Redesigning an antibody against a FeoA family protein

The target is a FeoA family protein from Methanomicrobiaceae: MKKKLSEMDFGDYGTVCEISSNKSGLRALGVREGKTLTMVTKQPVKGPVVVMLGEVEVAMGLEMADSVFVECS

The starting antibody Fv, numbered sequentially along each chain: VH: EVQLVQSGAEVKEPGSSVKVSCKASGGTSSKSVFSWVRQAPGQGLEWMGVIFVRPGLINYAQKFQGRVTITADESTTTVYMELSSLRSDDTALYYCARANQIKDEDGDSHIIFDPWGQGTLVTVSS VL: AIRMTQSPSSLSASVGDRVTITCRASQSIDDGLNWYQQKPGKAPKVLIYGASNLESGVPSRFSGSGSGTDFTLTISRLQPEDFATYYCQQYRTLSWSFGGGTKVEIK

A model of the two together, with the target as the first chain:
């Protein structure tokens, strides 16, 4: 099931399938198509969104998270 | 409601290992997240690690890195914590707890430990 | 890991007193802090989540405040059932961590 990263809940995981904008910023964080991630903290009104990419914890704002699409498992 | 039932008390020799079980019941899903927390007699709570059962994501407190192993068996809804190379200061009550999302009035999400298991006393003899 | 420094480590108080407990994080954790109460022989119970949100069923005499690095738990009028140990806990960043605890004892 495809979701925006900003729409995932605590404990959801999946594979990045599309990035609609902010590609340079997201690549700098290690977020790109084919990466798997797990939602470890989210505040959907205030932000931030925090995910695990492998062993690395990555935080981003809601605007950036809205640009990331995940095929959730 | 989710309930966490832990294995019974254990007495161990120094240098050995202990494996404590925590069985979850009452609607646990594959997205469940569990932590282990210990408490030495008369001391505070000490976080040991977490497992996100799927996708199998694990994070350990640095103090226990290399000695602790957290695993899960989805078929039995059981989470395990194994601590190796035991020494007397590992004598403690070992809790499992579910990490659970809770929403505030503004709709933002927070993470709490609820529920907790009853605790498993591990005594390392001297 | 984020170190949580809780103060005081213990205090003595009378029924009816106003009690204040503090927790300081070694770096900003935004509002990613919970407060737990633990009575002897029992598992901890969440009181306050996200720095200031009162858990369901918790009396309104409990309140939490703070953001960033400095946090406070307040009990406005201490009751006999409030004599317990209180812990702060951060969940903003893995590895998660607890403060050292504050034991509230009868004076």
């Amino acid at each position: 099931m495809k979701k925006k990263l900003s729409e995932m809940d605590f404990g959801d995981y999946g594979t990045v399938c599309e990035i609609s904008s902010n590609k340079s910023g997201l690549r700098a964080l290690g977020v790109r198509e084919g990466k798997t991630l797990t939602m470890v903290t989210k505040q959907p009104v205030k932000g931030p969104v925090v995910v695990m990419l492998g062993e690395v914890e990555v935080a981003m704002g809601l605007e950036m998270a809205d640009s990331v699409f995940v095929e959730c498992s | 409601e989710v309930q966490l039932v832990q294995s019974g008390a254990e007495v161990k020799e120094p240098g050995s290992s202990v494996k404590v079980s925590c069985k979850a019941s009452g609607g646990t899903s594959s997205k469940s997240v569990f932590s282990w927390v210990r408490q030495a007699p008369g001391q505070g709570l000490e976080w040991m690690g977490v497992i996100f059962v799927r996708p199998g994501l694990i994070n350990y407190a640095q103090k226990f890195q290399g000695r602790v192993t957290i695993t899960a068996d989805e078929s039995t809804t059981t989470v395990y914590m194994e601590l190796s190379s035991l020494r007397s200061d590992d004598t403690a009550l070992y809790y499992c707890a579910r990490a659970n999302q809770i929403k505030d009035e503004d709709g933002d999400s927070h993470i709490i430990f609820d529920p907790w298991g009853q605790g498993t006393l591990v005594t390392v003899s001297s | 890991a984020i170190r949580m420094t809780q103060s005081p480590s213990s205090l003595s108080a009378s029924v009816g007193d106003r009690v204040t407990i503090t927790c300081r994080a070694s770096q900003s954790i935004d509002d990613g802090l919970n407060w737990y109460q633990q009575k002897p022989g029992k598992a901890p119970k969440v009181l306050i989540y996200g720095a200031s949100n009162l858990e369901s069923g918790v009396p309104s005499r409990f309140s939490g405040s703070g953001s960033g690095t400095d946090f406070t738990l307040t009990i406005s009028r201490l009751q006999p059932e409030d004599f317990a140990t209180y812990y702060c806990q951060q969940y903003r960043t893995l590895s998660w961590s607890f403060g050292g605890g504050t034991k509230v004892e009868i004076k």

Every verdict on binding rests on predicted structures, so structures and outcomes alike are computed, not measured.

Step 1 is L:R92L, in CDR-L3 (H: and L: mark the antibody's heavy and light chains; target residues have no prefix). The arginine only brushes T41, P48, V50, E57 and A59. Would this variant outcompete the starting design?

Result: Plausibly not; the models look evenly matched. The leucine's backbone hydrogen-bonds to T41, but H:D108 loses contacts with Q43 and K46, perhaps cancelling the gain. The start remains the incumbent, our best design so far.

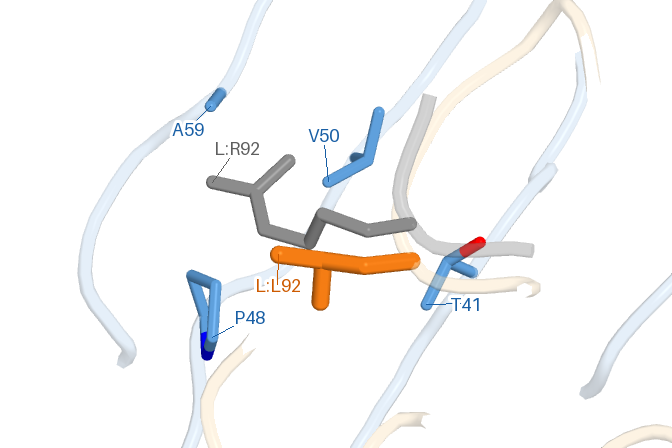
L:R92L beside T41, P48, V50 and A59, with the old side chain gray, the new one orange and target residues blue. Dashes in these pictures mark polar contacts in a single prediction; a bond that most other predictions lack is treated as absent in the text.

Step 2 is H:N100V/L:I29V/L:T93S. H:N100 grazes F10, L:I29 has no steady contact, and L:T93 grazes E57. Keep or toss?

Result: Keep; predicted binding improves, and all three carry forward. The valines add no contacts, while L:S93 hydrogen-bonds to E57. The smaller serine may aim its hydroxyl more easily, though no change is tested alone.

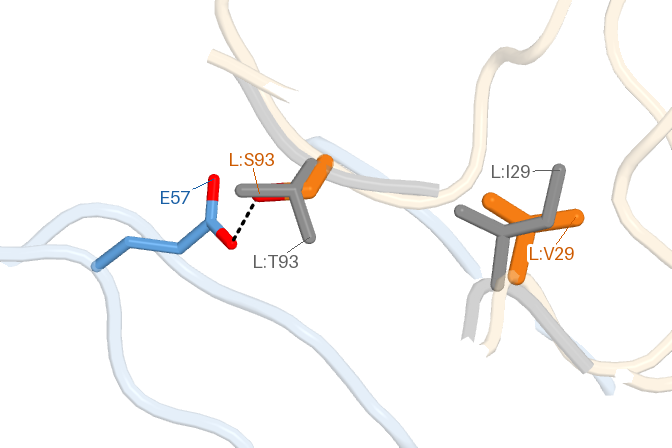
L:T93S and L:I29V, shown with E57.

Step 3 is H:D104N/L:D30F/L:D31L. H:D104 has no steady contact. In CDR-L1, L:D30 skims P48, and L:D31 hydrogen-bonds to Q43 and forms a salt bridge with K46. Does the variant hold the target any differently?

Result: Yes, it is predicted to hold on better, and becomes the incumbent. L:F30 lies against Q43 and P48, L:L31 meets P44, and the backbones of L:L31 and L:G32 hydrogen-bond to Q43. H:N104 stays clear, but H:H110 reaches P44 and H:I111 reaches T41. Covering these prolines with nonpolar side chains may outweigh losing the salt bridge and contacts with V40 and V45.

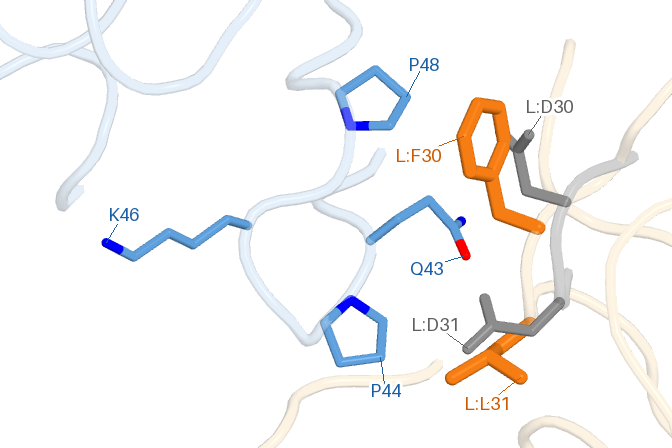
L:D30F/L:D31L with Q43, P44, K46 and P48.

Step 4 is H:V33Y/H:A99W/L:L31K. The two small heavy-chain residues sit against F10, while L:L31 holds Q43 and P44. Does this improve affinity?

Result: No, predicted affinity drops sharply. H:W99 touches F10, but H:Y33 meets G11 instead, L:W96 loses F10, and L:K31 only grazes its partners. A salt bridge the incumbent makes between L:R92 and E57 also goes. Big rings may overcrowd the space around F10, though the lysine could share the blame.

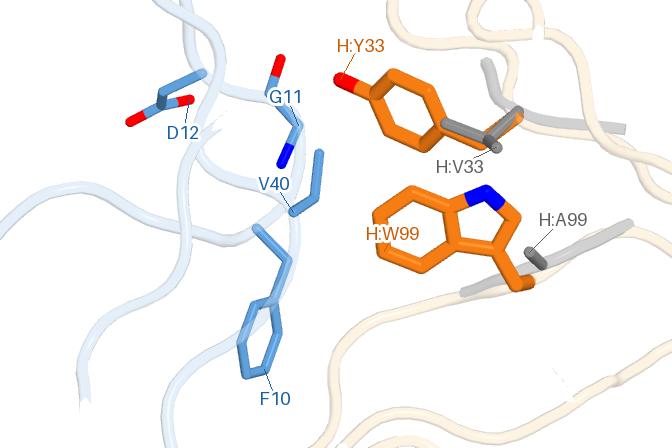
H:V33Y/H:A99W with F10, G11, D12 and V40.

Step 5 is H:R54Y/L:L31R/L:Y91H. H:R54 rests on Y13, L:L31 holds Q43 and P44, and L:Y91 brushes T41 and Q43. Is this variant going to bind worse?

Result: Yes, far worse in the model. H:Y54 keeps Y13 and L:H91 still brushes T41. L:R31 keeps the backbone bond to Q43 but leaves P44, and the L:R92 salt bridge breaks again. A long, charged side chain may be a poor cover for proline.

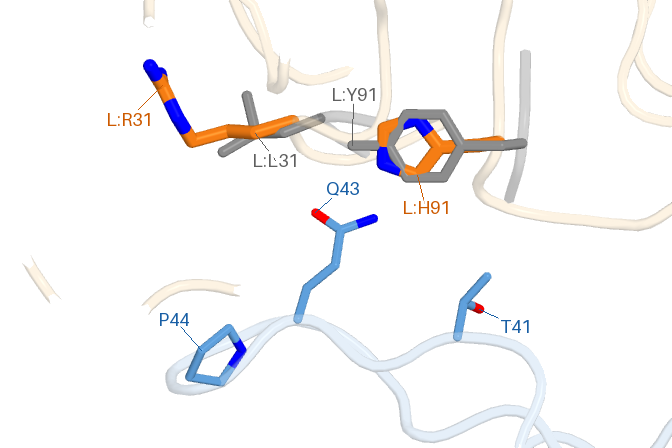
L:L31R/L:Y91H with T41, Q43 and P44.

Step 6 is L:V29Q/L:R92L/L:L94E. L:V29 skims Q43 and L:R92 pairs with E57. L:L94 touches V40 and M52, and its backbone hydrogen-bonds to E57. Does this improve or worsen binding?

Result: It greatly worsens predicted binding. L:Q29 and L:L92 make no steady contact, H:F52 trades T38 for V40, and L:L31 loses its bond to Q43. L:E94 puts a negative charge beside E57, making repulsion a likely contributor.

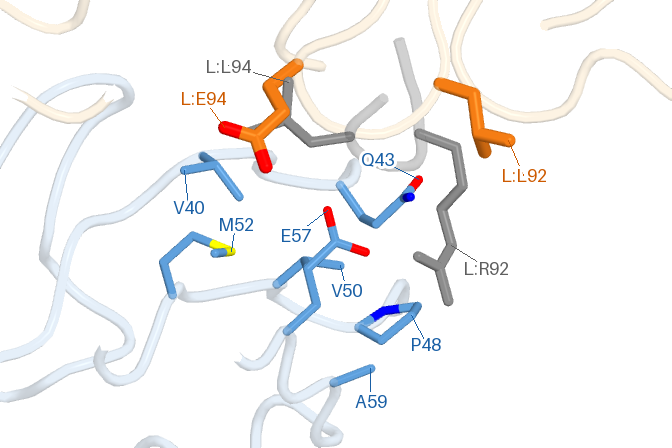
L:R92L/L:L94E near V40, Q43, M52 and E57.

Step 7 is H:L57Y/H:D108N/L:G32E. H:L57 lies against T38 and M52, H:D108 touches P44, and the L:G32 backbone bonds to Q43. Would this variant outcompete the incumbent?

Result: No, it is predicted to lose badly. The model cannot place the antibody reliably, so contacts offer no explanation. Tyrosine and glutamate both add bulk at the interface, but crowding is only a guess.

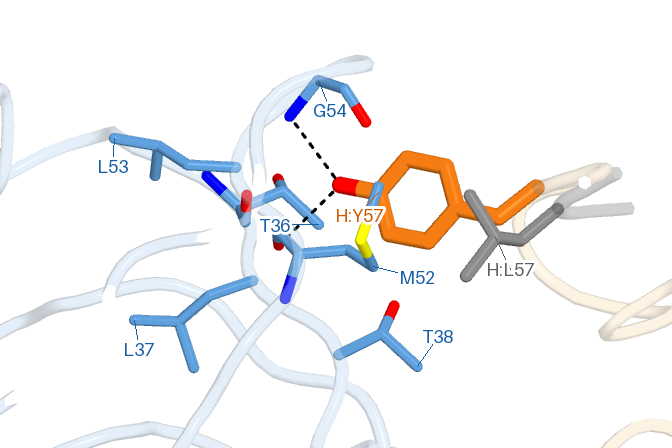
H:L57Y near T38, M52 and G54.

Step 8 is L:R92L alone, now in a design where the arginine forms a salt bridge with E57. Keep or toss?

Result: Keep; modelled binding improves, giving a new incumbent. The leucine gives up the salt bridge and settles against Q43. The same change was neutral in step 1, so it probably benefits from the intervening changes, perhaps the new CDR-L1 contacts around Q43.

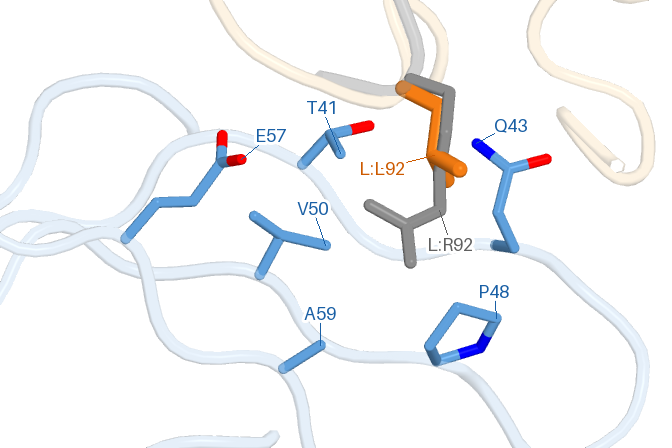
L:R92L with T41, Q43, P48 and E57.

Step 9 is H:R54K, in CDR-H2, where the arginine rests on Y13. Does the antibody hold on any differently?

Result: Not really; the predicted hold is about the same, and arginine stays. Lysine also lies against Y13, presumably because either long, positive side chain suits an aromatic ring.

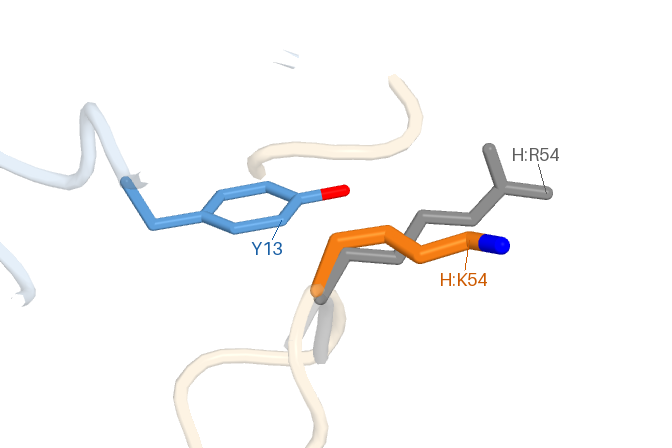
H:R54K beside Y13.

Step 10 is L:L94F. The leucine now touches M52 and keeps its backbone bond to E57. Does phenylalanine improve affinity?

Result: No, computed affinity drops. L:F94 retains both interactions and adds V40, so the contacts don't explain the loss. The rigid ring may simply fit less comfortably.

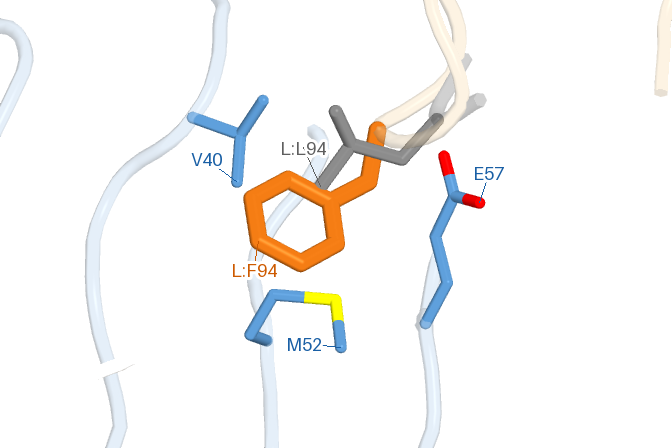
L:L94F with V40, M52 and E57.

Step 11 is H:N59Q/L:L31A/L:L94D. H:N59 has no steady contact, L:L31 holds Q43 and P44, and L:L94 engages M52 and E57. Will this variant bind worse?

Result: Yes, much worse by prediction. H:Q59 reaches M52 and the L:Y91 backbone bonds to T41, but L:A31 only grazes P44, and neighbouring contacts with Q43, P44 and P48 disappear. L:D94 again sets an acid beside E57. Repulsion and a loosened CDR-L1 probably both cost something.

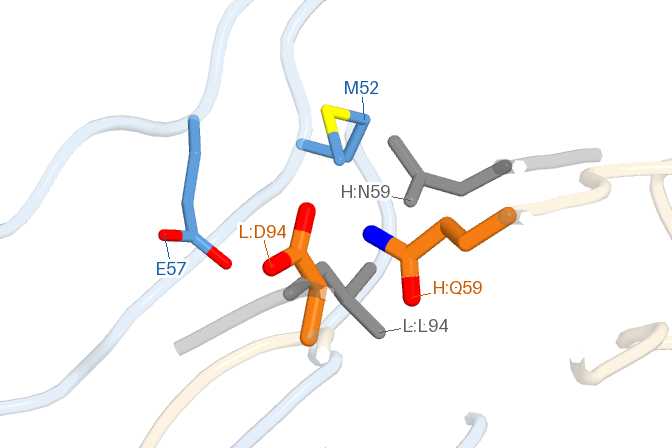
H:N59Q/L:L94D with M52 and E57.

Step 12 is H:F52M/L:Y91K/L:L94T. H:F52 spans F10, G11 and T38, L:Y91 brushes T41 and Q43, and L:L94 engages M52 and E57. Does binding improve or worsen?

Result: It worsens greatly in the model. H:M52 keeps only F10, and L:K91 remains peripheral. L:T94 trades M52 for V40 and adds a hydrogen bond to E57, while L:S93 loses its own. Contacts with T41 and Q43 go too. Methionine may lack the ring's broad coverage, though its share of the loss is unknown.

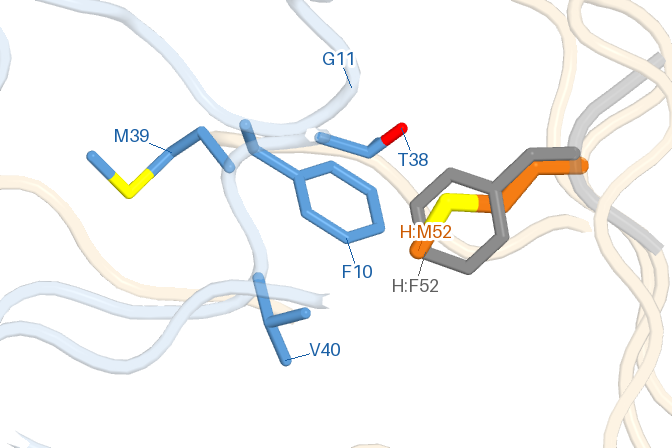
H:F52M with F10, G11, T38 and V40.

Step 13 is H:I111V, in CDR-H3, where isoleucine touches F10 and T41. Would valine outcompete it?

Result: Plausibly not; the predictions are about level, and isoleucine stays. The shorter valine keeps F10 and lets go of T41, suggesting that this T41 contact matters little.

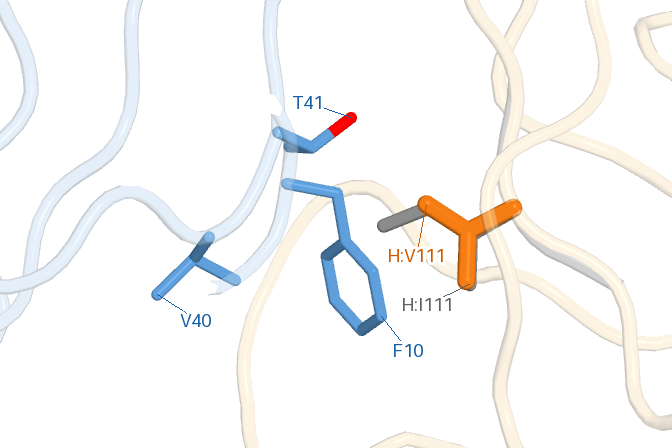
H:I111V with F10, V40 and T41.

Step 14 is H:Q101N/H:K103N/L:F30Q. H:Q101 lies against D9 and F10, hydrogen-bonding to D9 and the F10 backbone. H:K103 skims D9, and L:F30 covers Q43 and P48. Keep or toss?

Result: Toss; predicted binding falls steeply. H:N101 only grazes F10 and H:N103 has no steady contact. L:Q30 keeps its partners and bonds to the G47 backbone, though L:L31 leaves P44. Asparagine may be too short to make H:Q101's bonds, but that change is not isolated.

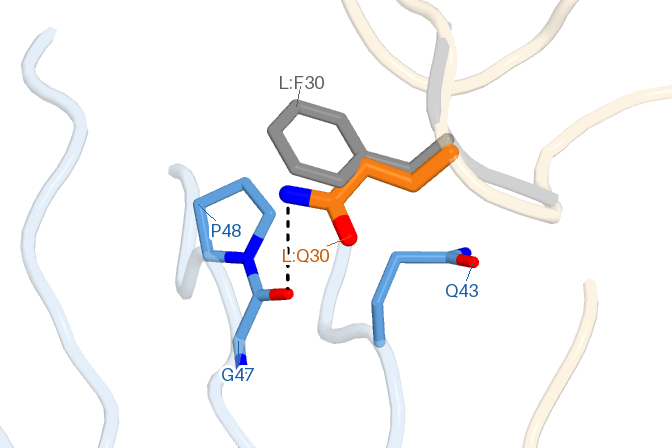
L:F30Q with Q43, G47 and P48.

Step 15 is H:F52P/L:S93Y/L:L94R. H:F52 spans F10, G11 and T38, L:S93 and L:L94 bond to E57, and L:L94 also touches M52. Does the variant hold on any differently?

Result: Yes, its predicted hold is far weaker, and no dependable binding arrangement emerges. With no contacts to read, the cause is uncertain; proline could distort CDR-H2, and the larger residues could crowd E57.

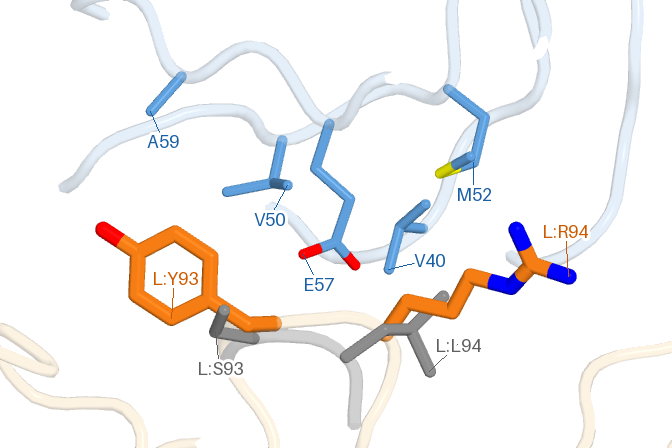
L:S93Y/L:L94R near V40, M52 and E57.

The best design is the one from step 8, carrying H:N100V/H:D104N/L:I29V/L:D30F/L:D31L/L:R92L/L:T93S. It has a confidently modelled interface and is predicted to bind far better than the start: VH: EVQLVQSGAEVKEPGSSVKVSCKASGGTSSKSVFSWVRQAPGQGLEWMGVIFVRPGLINYAQKFQGRVTITADESTTTVYMELSSLRSDDTALYYCARAVQIKNEDGDSHIIFDPWGQGTLVTVSS VL: AIRMTQSPSSLSASVGDRVTITCRASQSVFLGLNWYQQKPGKAPKVLIYGASNLESGVPSRFSGSGSGTDFTLTISRLQPEDFATYYCQQYLSLSWSFGGGTKVEIK

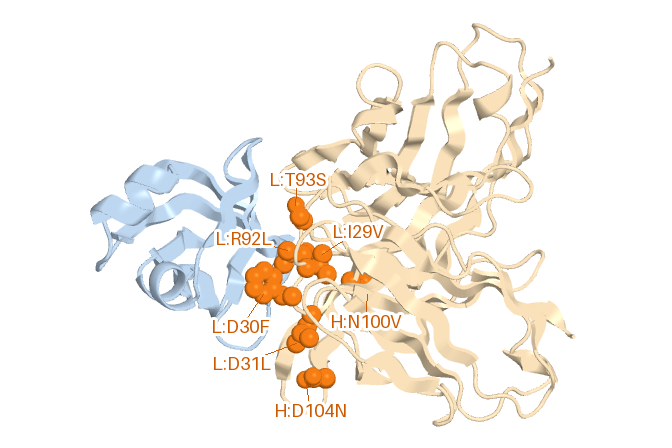
The final complex, with the target pale blue, the antibody pale orange and side chains that differ from the start as orange spheres.

What does this target want? Around F10, the predictions favor a nonpolar cradle: small H:V33 and H:A99, aromatic H:F52 and L:W96, and isoleucine or valine at H:111, with H:Q101 long enough to hydrogen-bond to D9 and the F10 backbone. Nearby, H:K31 pairs with D12, arginine or lysine at H:54 rests on Y13, and H:L57 covers T38 and M52.

Along Q43, P44 and P48, they favor hydrophobic L:F30, L:L31 and L:L92, backed by backbone hydrogen bonds to Q43, even at the price of salt bridges. Near E57 and M52, they favor a small hydrogen-bond donor at L:93 and leucine over phenylalanine at L:94.

They lean against acids beside E57, bulky replacements at H:33 and H:99, lysine, arginine or alanine at L:31, and removing the ring at H:52, although each of these warnings comes from changes made in combination.